The binder covers a mixed patch on a bacterial pyridoxamine 5'-phosphate oxidase N-terminal domain-containing protein. The target's strands offer a tryptophan, a proline and a valine, while its loops and helices add more aromatic and aliphatic side chains, several arginines and some acidic groups. The binder is a miniprotein of 88 residues arranged in three helices. All structures and effects on binding described here are computed, and none has been tested by experiment.

Target sequence: MLDLKSDFGQRVDRRLAEERIIWLTTAGSDGTPQPRPVWFLWDGDSFLIYSRPDTAKLRHIAGNPRVALNLDGDGLGGDIVVFIGEAELLADGPKADQIEAYVNKYVKGFERINMSAAQFAEVYSQAIRVRPVQLRGH

Starting binder: MFLDELFERFLAVINRVEATAGREGEVERAEALQRQAEGLLAQIDALRRRLARAGEPVDLQMVDYSLEKKERVRRFVREFREAQEAAQ

A model of the two together, with the target as the first chain:
């Protein structure tokens, strides 16, 4: 059950606004989970994620839309935030540089990878929407 | 050499730094692990620049994550050292 109004849910909501990395886990046909860190934008209902084309995560999602998302913990088993959700590859999704909130969130990220928002949008051209169905943690 | 392997090694070392939290007498180990992580990140940076010059794709979100983890670990280790010195 996804409850963002509890004390835990409110902490999660703040972390999703502030933190720049979440781990996306996908699985291919053999069922092996494959986690990778990704940038994301949370809008209160779903995650927006951008990927390079022709990556394993896209092939996984095309064949199995069930995914997990988790934030970093504290290294000691605390600060646990895990979502189970369903991913969708958006055929005509917006480009990353067309979404002001995304561009603003990643200003420093673009600098660190030495790209403009437009260059990033050109390379990370596949939009993925993940709709969470379950939130666990403490 | 694969960039993904370097990322995995870097993150494993970072996790070991975080696992030293609160353990008396482990600040020198945390500092040594931090130096190891920074060495791995330097190798990551060199390899990704070489791949970029060759026109090969690089997972730049993983690079960004690694840089952020380095800074978090740096603050953690500094605070750990300061706490140990203040404790008598």
């Amino acid at each position: 059950m996804l409850d963002l109004k509890s004390d835990f849910g409110q902490r999660v909501d703040r972390r999703l606004a502030e933190e720049r990395i979440i781990w996306l886990t996908t699985a291919g046909s053999d069922g092996t989970p494959q986690p990778r860190p990704v940038w994301f934008l949370w809008d209160g209902d779903s995650f927006l994620i951008y990927s390079r084309p022709d990556t394993a995560k896209l092939r996984h999602i095309a064949g199995n839309p069930r995914v997990a998302l988790n934030l970093d913990g504290d290294g000691l088993g605390g600060d646990i935030v895990v979502f189970i959700g369903e991913a969708e590859l958006l055929a005509d999704g917006p480009k990353a540089d067309q979404i002001e909130a995304y561009v603003n969130k990643y200003v420093k990220g673009f600098e660190r990878i030495n790209m403009s928002a437009a260059q990033f949008a050109e390379v990370y051209s596949q939009a993925i929407r993940v709709r969470p169905v379950q939130l666990r943690g403490h | 050499m694969f960039l993904d392997e370097l990322f995995e090694r870097f993150l494993a070392v970072i996790n070991r730094v975080e696992a030293t939290a609160g353990r008396e007498g482990e600040v020198e180990r945390a500092e040594a692990l931090q130096r190891q992580a920074e060495g791995l990140l330097a190798q990551i940076d060199a390899l990704r620049r070489r791949l970029a010059r060759a026109g090969e794709p690089v997972d730049l979100q993983m690079v960004d994550y690694s840089l952020e983890k380095k800074e978090r670990v740096r603050r953690f280790v500094r605070e750990f050292r300061e706490a140990q010195e203040a404790a008598q």

The starting binder, which meets the target mainly through its third helix, serves as the current lead until another design scores above it. The first change is Arg48Phe, in the binder's second helix, where the arginine has no consistent partner on the target. The design comes out behind in the prediction. It cannot be placed on the target reliably, so there are no contacts to explain the result, and the arginine stays.

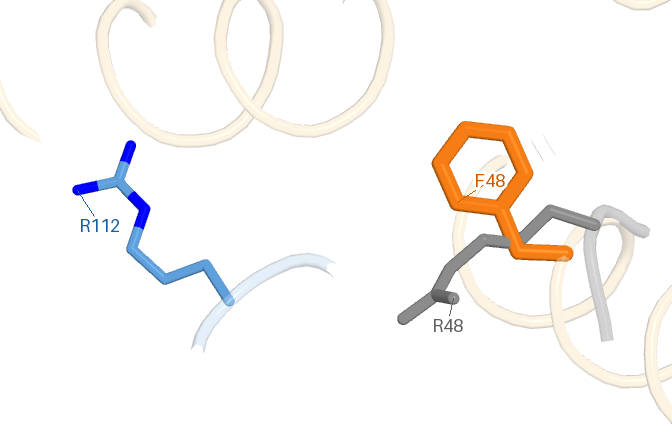
Arg48Phe near target Arg112, with the variant laid onto the earlier design's pose, the old side chain in gray, the new one in orange and the target in blue. Each close-up shows one of several predicted models, with close polar atoms joined by dashes; the text counts only contacts that most of the models share.

Leu67Phe alters a third-helix leucine that rests against target Arg112. This design scores far above the start and becomes the current lead. The phenylalanine lies against the same arginine, and contacts appear elsewhere: binder Phe7 meets target Trp23, binder Arg48 hydrogen-bonds to the backbone of target Arg112, and the backbone of binder Val58 bonds to target Tyr124. An aromatic ring offers an arginine a broad, electron-rich face, which may help seat the whole binder.

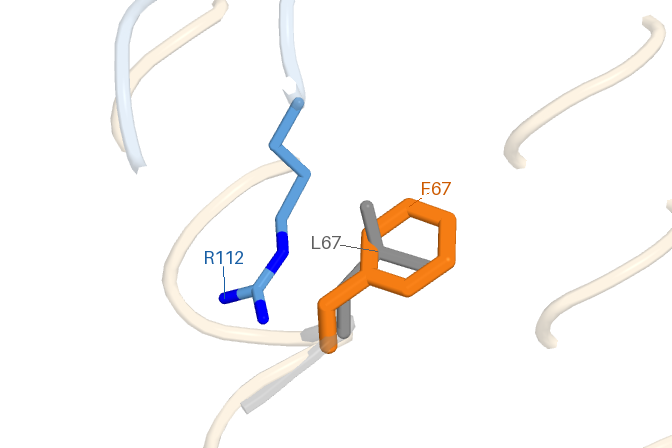
Leu67Phe beside target Arg112.

Glu18Val and Glu26Asp come together. In the binder's first helix, Glu18 only grazes target Gly75, while Glu26, in a binder loop, makes no lasting contact. The pair is predicted to strengthen binding, and both are carried forward. The valine now sits against target Gly75. A small nonpolar group plausibly suits the exposed backbone of a glycine better than a flexible acid does, but neither change is tried alone, so the credit cannot be divided.

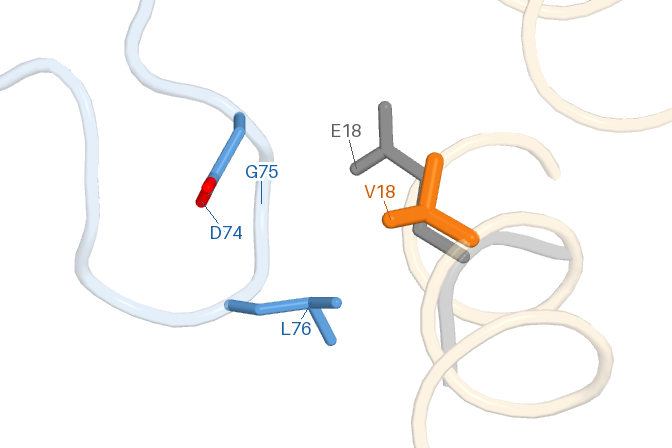
Glu18Val with target Asp74, Gly75 and Leu76.

Phe76Trp enlarges a third-helix ring that brushes target Asp74 and Leu76. The design scores about level with the current lead, which stays as it is. The tryptophan leans on target Asp74, but an aromatic ring probably gains little from lying against an acidic residue.

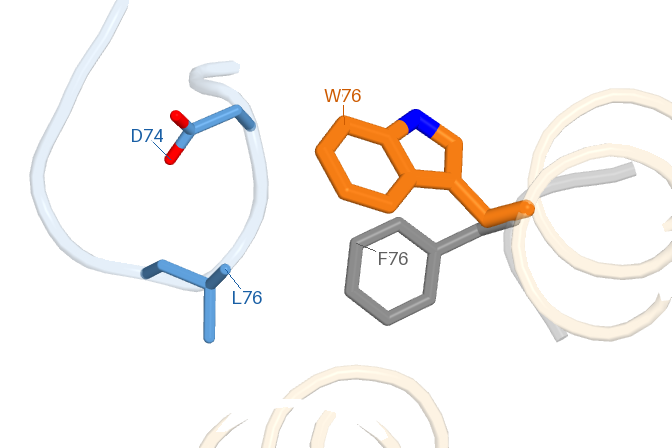
Phe76Trp beside target Asp74 and Leu76.

Phe7Arg replaces a first-helix ring that, in the current lead, lies against target Trp23 and Pro37. Predicted binding weakens greatly. The arginine finds no stable partner. The salt bridges from binder Asp4 and Asp59 to target Arg36 also disappear, as does the hydrogen bond from binder Gln61 to the backbone of target Trp39. Tryptophan and proline present nonpolar rings, and a flexible, charged chain is probably a poor cover for them.

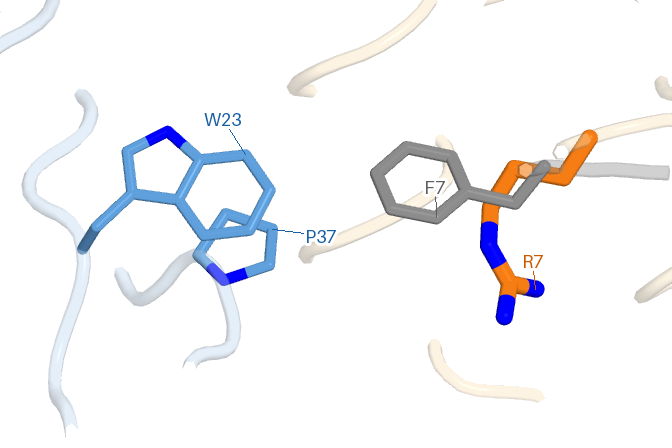
Phe7Arg with target Trp23 and Pro37.

One turn along the same helix, Leu11Phe changes a residue in faint contact with target Trp23. This design scores below the current lead. The new ring does not settle on the target; binder Met62 now touches target Trp23, binder Phe7 no longer does, and the salt bridges to target Arg36 are lost. The extra bulk seems to disturb its neighbors without adding a contact of its own.

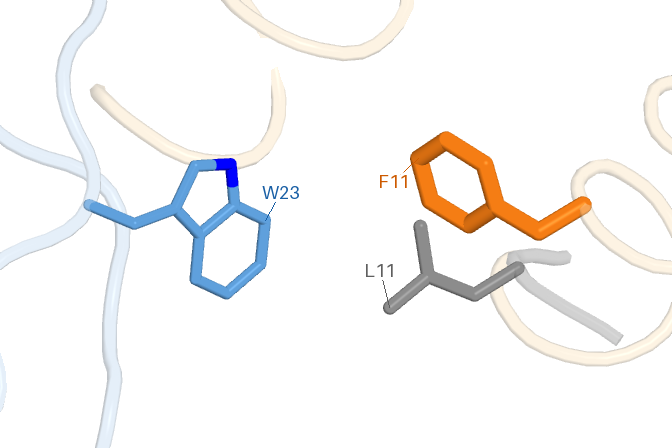
Leu11Phe near target Trp23.

Glu68Gln removes the charge from a third-helix residue that lies along target Arg20 and forms a salt bridge with it. The prediction is essentially unchanged, and the glutamate is kept. The glutamine only skims target Arg20 and Ile21, and binder Asp64 loses its own bridge to that arginine. These ion pairs may be worth little overall, as is common where water competes for the charges.

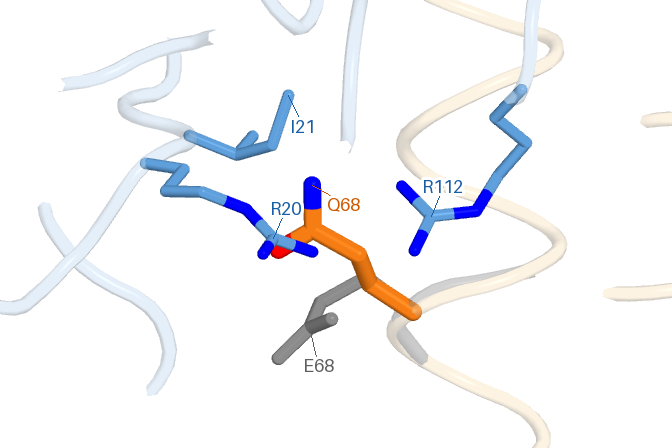
Glu68Gln among target Arg20, Ile21 and Arg112.

Leu60His sits at the start of the third helix, where the leucine touches target Ile113 and Met115 and makes a backbone hydrogen bond to target Tyr124. The design comes out about even with the current lead and is not adopted. Histidine keeps those contacts and also rests against target Tyr124. Perhaps the added contact is offset by the cost of putting a polar ring beside nonpolar side chains.

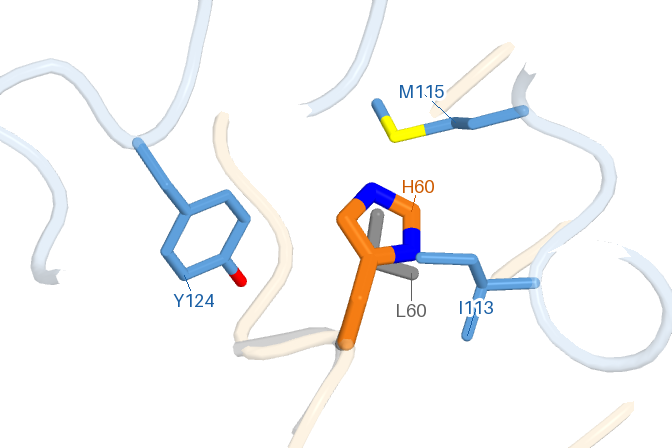
Leu60His with target Ile113, Met115 and Tyr124.

Arg72Lys exchanges one positive residue for another in the third helix. The binder's arginine forms a salt bridge with target Asp72 but also lies near the like charge of target Arg15. Predicted binding stays about the same, so the arginine remains. The lysine pairs with target Glu19 instead, suggesting that either acidic partner serves about equally well.

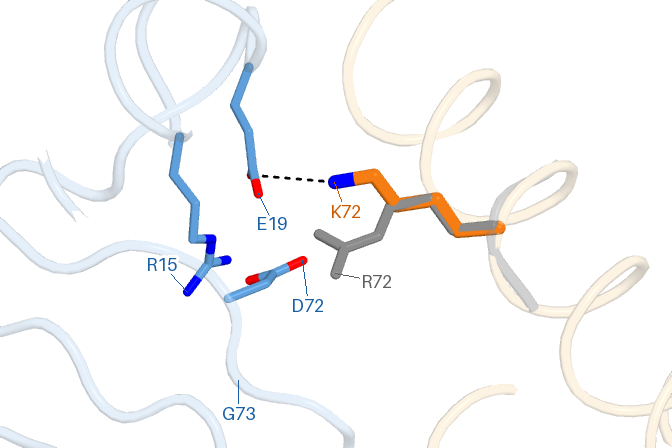
Binder Arg72Lys among target Arg15, Glu19, Asp72 and Gly73.

Tyr65Lys and Glu68Asp change the third helix together. The tyrosine touches target Ile21, Trp23, Pro37 and Asp72 and hydrogen-bonds to that aspartate, while the glutamate pairs with target Arg20. The design falls behind in the prediction. The lysine still reaches the nonpolar residues and bridges to target Asp72, and the new aspartate keeps its hold on target Arg20. Binder Arg72 comes to rest on target Glu19, but the bridges to target Arg36 and the bond from binder Gln61 to target Trp39 are lost. A thin lysine may fill the site less well than a ring, although the two changes cannot be separated here.

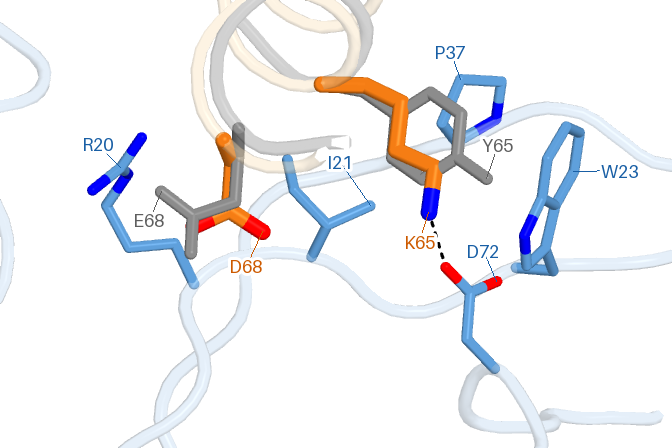
Tyr65Lys and Glu68Asp with target Arg20, Ile21, Trp23, Pro37 and Asp72.

Lys69Glu reverses the charge of a third-helix residue that forms a salt bridge with target Asp72. It scores far below the current lead. The glutamate puts a negative charge next to that aspartate; binder Met62 also leaves target Pro37, and binder Asp4 loses target Arg36. Turning an attraction into a repulsion is the likely cause, and is a harsher test than simply removing a charge.

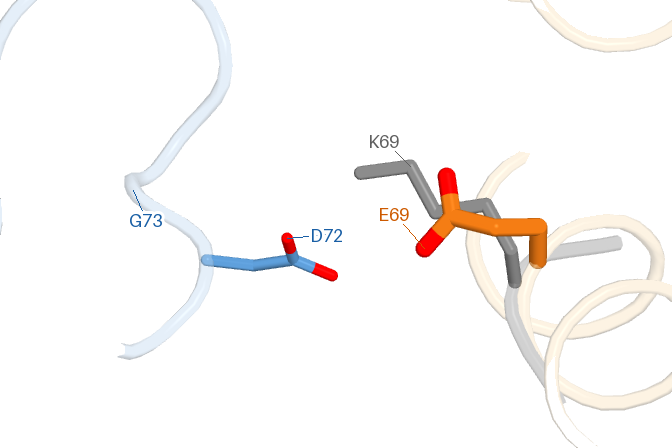
Lys69Glu beside target Asp72 and Gly73.

Met62Trp puts a large ring in place of a third-helix methionine that touches target Pro37. The change is predicted to weaken binding. The tryptophan reaches both Trp23 and Pro37 of the target, but binder Phe7 loses its contact with Trp23, and the bridges to target Arg36 go too. As with Leu11Phe, a bigger side chain appears to compete for surface that the binder already covers.

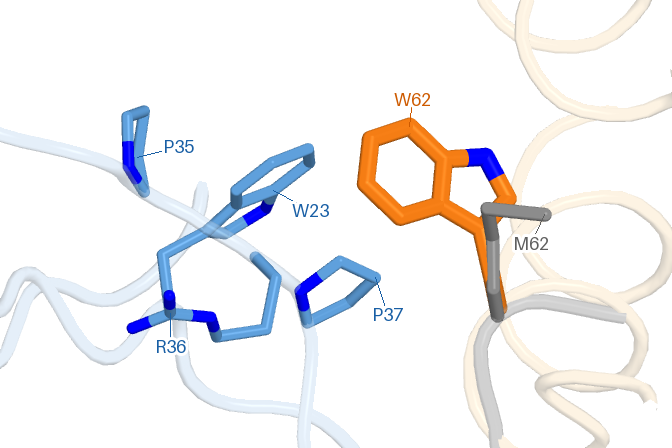
Met62Trp with target Trp23, Pro35, Arg36 and Pro37.

Phe7Val swaps the first-helix ring on target Trp23 and Pro37 for a small nonpolar group. The design scores below the current lead. Valine makes no lasting contact, and the links from binder Asp4 to target Arg36 and from binder Gln61 to the backbone of target Trp39 are lost. Being hydrophobic is apparently not enough here: the side chain must also reach the target.

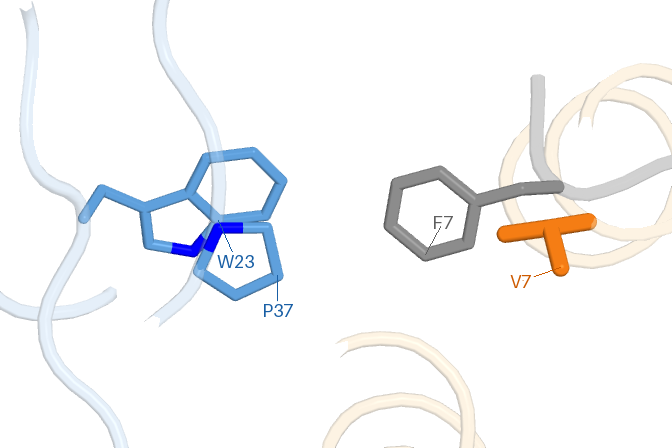
Phe7Val near target Trp23 and Pro37.

Leu60Tyr returns to the binder leucine that touches target Ile113 and Met115 and bonds through its backbone to target Tyr124. This design comes out ahead in the prediction and becomes the current lead. The tyrosine preserves those contacts and also lies against target Tyr124. In the binder's second helix, Arg48 now touches target Ile113, and both it and its neighbor Arg49 hydrogen-bond to target Asn114. Histidine at position 60 reaches the same target residues as tyrosine without a gain, so the benefit may come from the fit of the larger ring or from the newly engaged second helix.

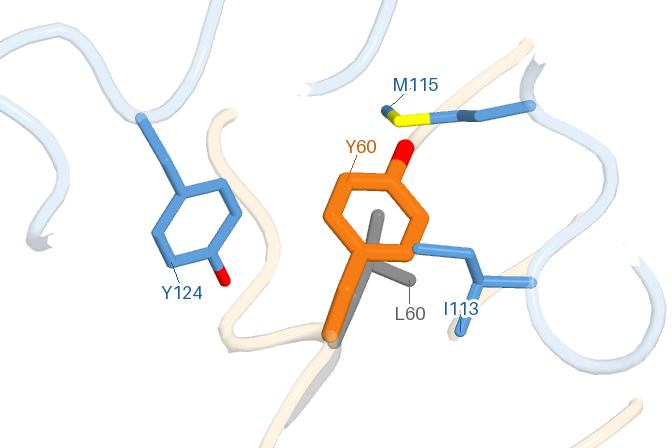
Leu60Tyr with target Ile113, Met115 and Tyr124.

Asp59Phe, in the loop just before the third helix, replaces an acid that pairs with target Arg36. It scores below the current lead. The phenylalanine settles on target Pro37, while binder Phe7 loses both that proline and target Trp23, and binder Asp4 loses its salt bridge. Binder Val18 and Arg23 gain contact with target Leu76, as binder Asp64 does with target Arg20. These additions seem not to make up for displacing the binder's Phe7.

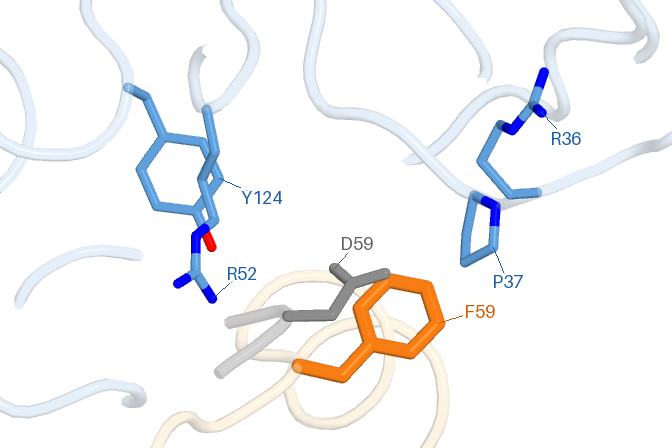
Asp59Phe among target Arg36, Pro37, Arg52 and Tyr124.

Asp4Ser takes the charge off a first-helix residue that also pairs with target Arg36. The prediction hardly moves, and the current lead stands. Serine has no regular contact with the target, and the bridge from binder Asp59 vanishes as well. The bridges to this arginine therefore look dispensable, so their loss in earlier designs is probably more a symptom than a cause.

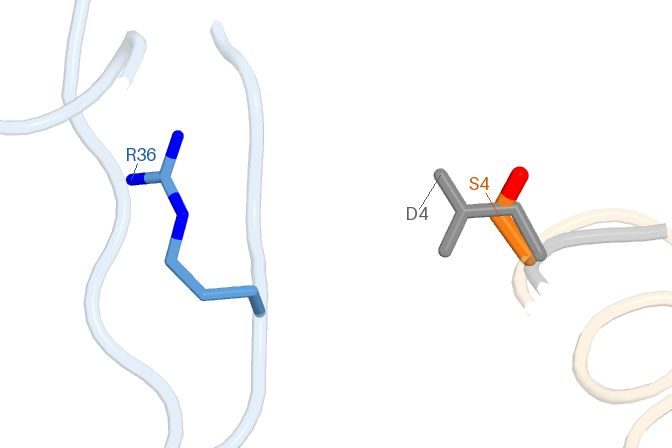
Asp4Ser near target Arg36.

Phe7Asn and Asp59Asn place amides where the binder has a ring on target Trp23 and Pro37 and an acid paired with target Arg36. Together they are predicted to weaken binding sharply. Binder Asn7 has no steady partner, and Asn59 just brushes target Arg52. Binder Asp4 loses its bridge, and binder Arg48 its hydrogen bonds to target Ile113 and Asn114, although binder Val18 gains target Leu76 and binder Arg72 pairs with target Asp72. The other changes at position 7 make the missing ring a likely contributor, but this design does not isolate it.

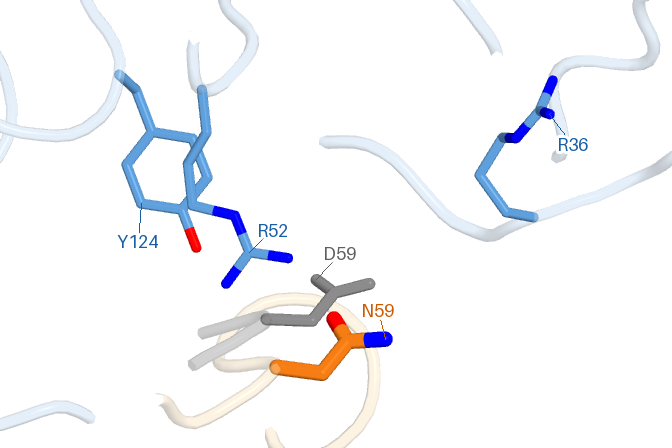
Asp59Asn with target Arg36, Arg52 and Tyr124.

Phe67Trp enlarges the third-helix ring that rests on target Arg112. The design scores on a par with the current lead, and phenylalanine is retained. Tryptophan lies against the same arginine, which suggests that an aromatic face is what matters and that extra area adds little.

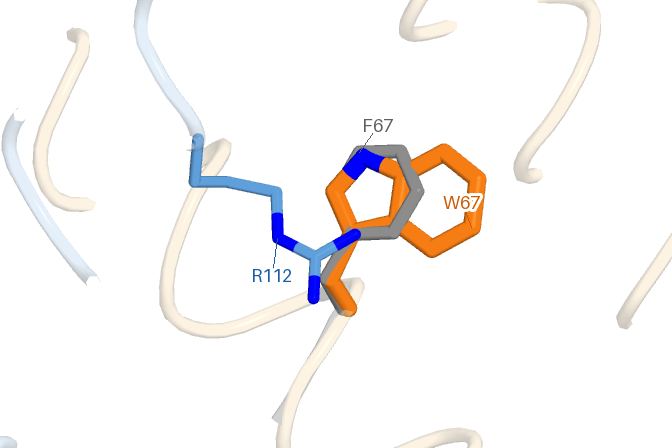
Phe67Trp beside target Arg112.

Asp4Gln substitutes a neutral amide for the first-helix acid that bridges to target Arg36. Predicted binding is about the same, and the change is not kept. Like serine, glutamine makes no lasting contact, and binder Asp59 again loses its bridge, supporting the idea that these ion pairs contribute little.

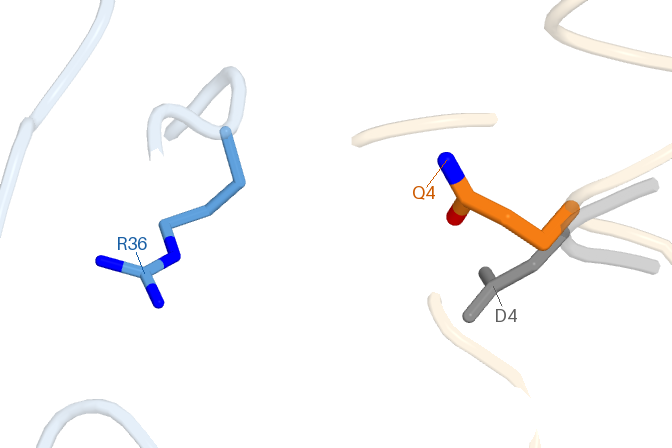
Asp4Gln near target Arg36.

The best design overall carries Glu18Val, Glu26Asp, Leu60Tyr and Leu67Phe. It scores far above the start, and its interface is modeled with confidence.

Final binder: MFLDELFERFLAVINRVVATAGREGDVERAEALQRQAEGLLAQIDALRRRLARAGEPVDYQMVDYSFEKKERVRRFVREFREAQEAAQ

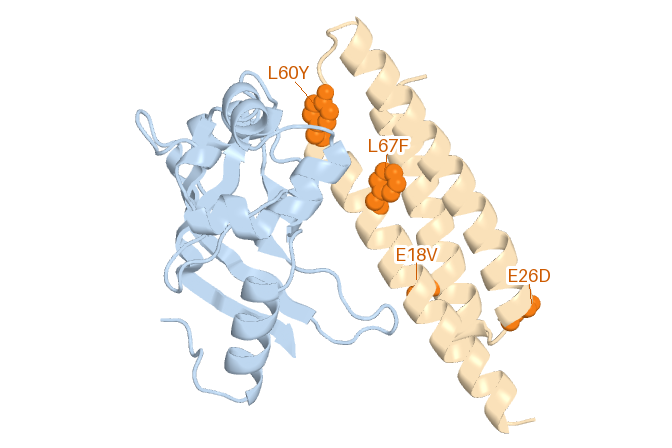
The whole final complex, with the target in pale blue, the binder in pale orange and the side chains that differ from the start as orange spheres.

Against this target, the predictions favor aromatic side chains at three binder positions: phenylalanine at 7 over target Trp23 and Pro37, tyrosine at 60 against target Ile113, Met115 and Tyr124, and phenylalanine or tryptophan at 67 on target Arg112. They also favor keeping binder Lys69 opposite target Asp72, and binder Arg48, which ends up bonded to target residues 112 to 114. Binder Tyr65 and Val18 are supported only by paired changes, and binder Gln61 and Asp64, though well connected around target Trp39, are never varied. Binder positions 4, 68, 72 and 76 tolerate the single changes tried. The predictions argue against a small or polar residue at binder position 7, an acid at 69, and bulky rings at 11, 59 or 62, which appear to push the binder's Phe7 off its patch.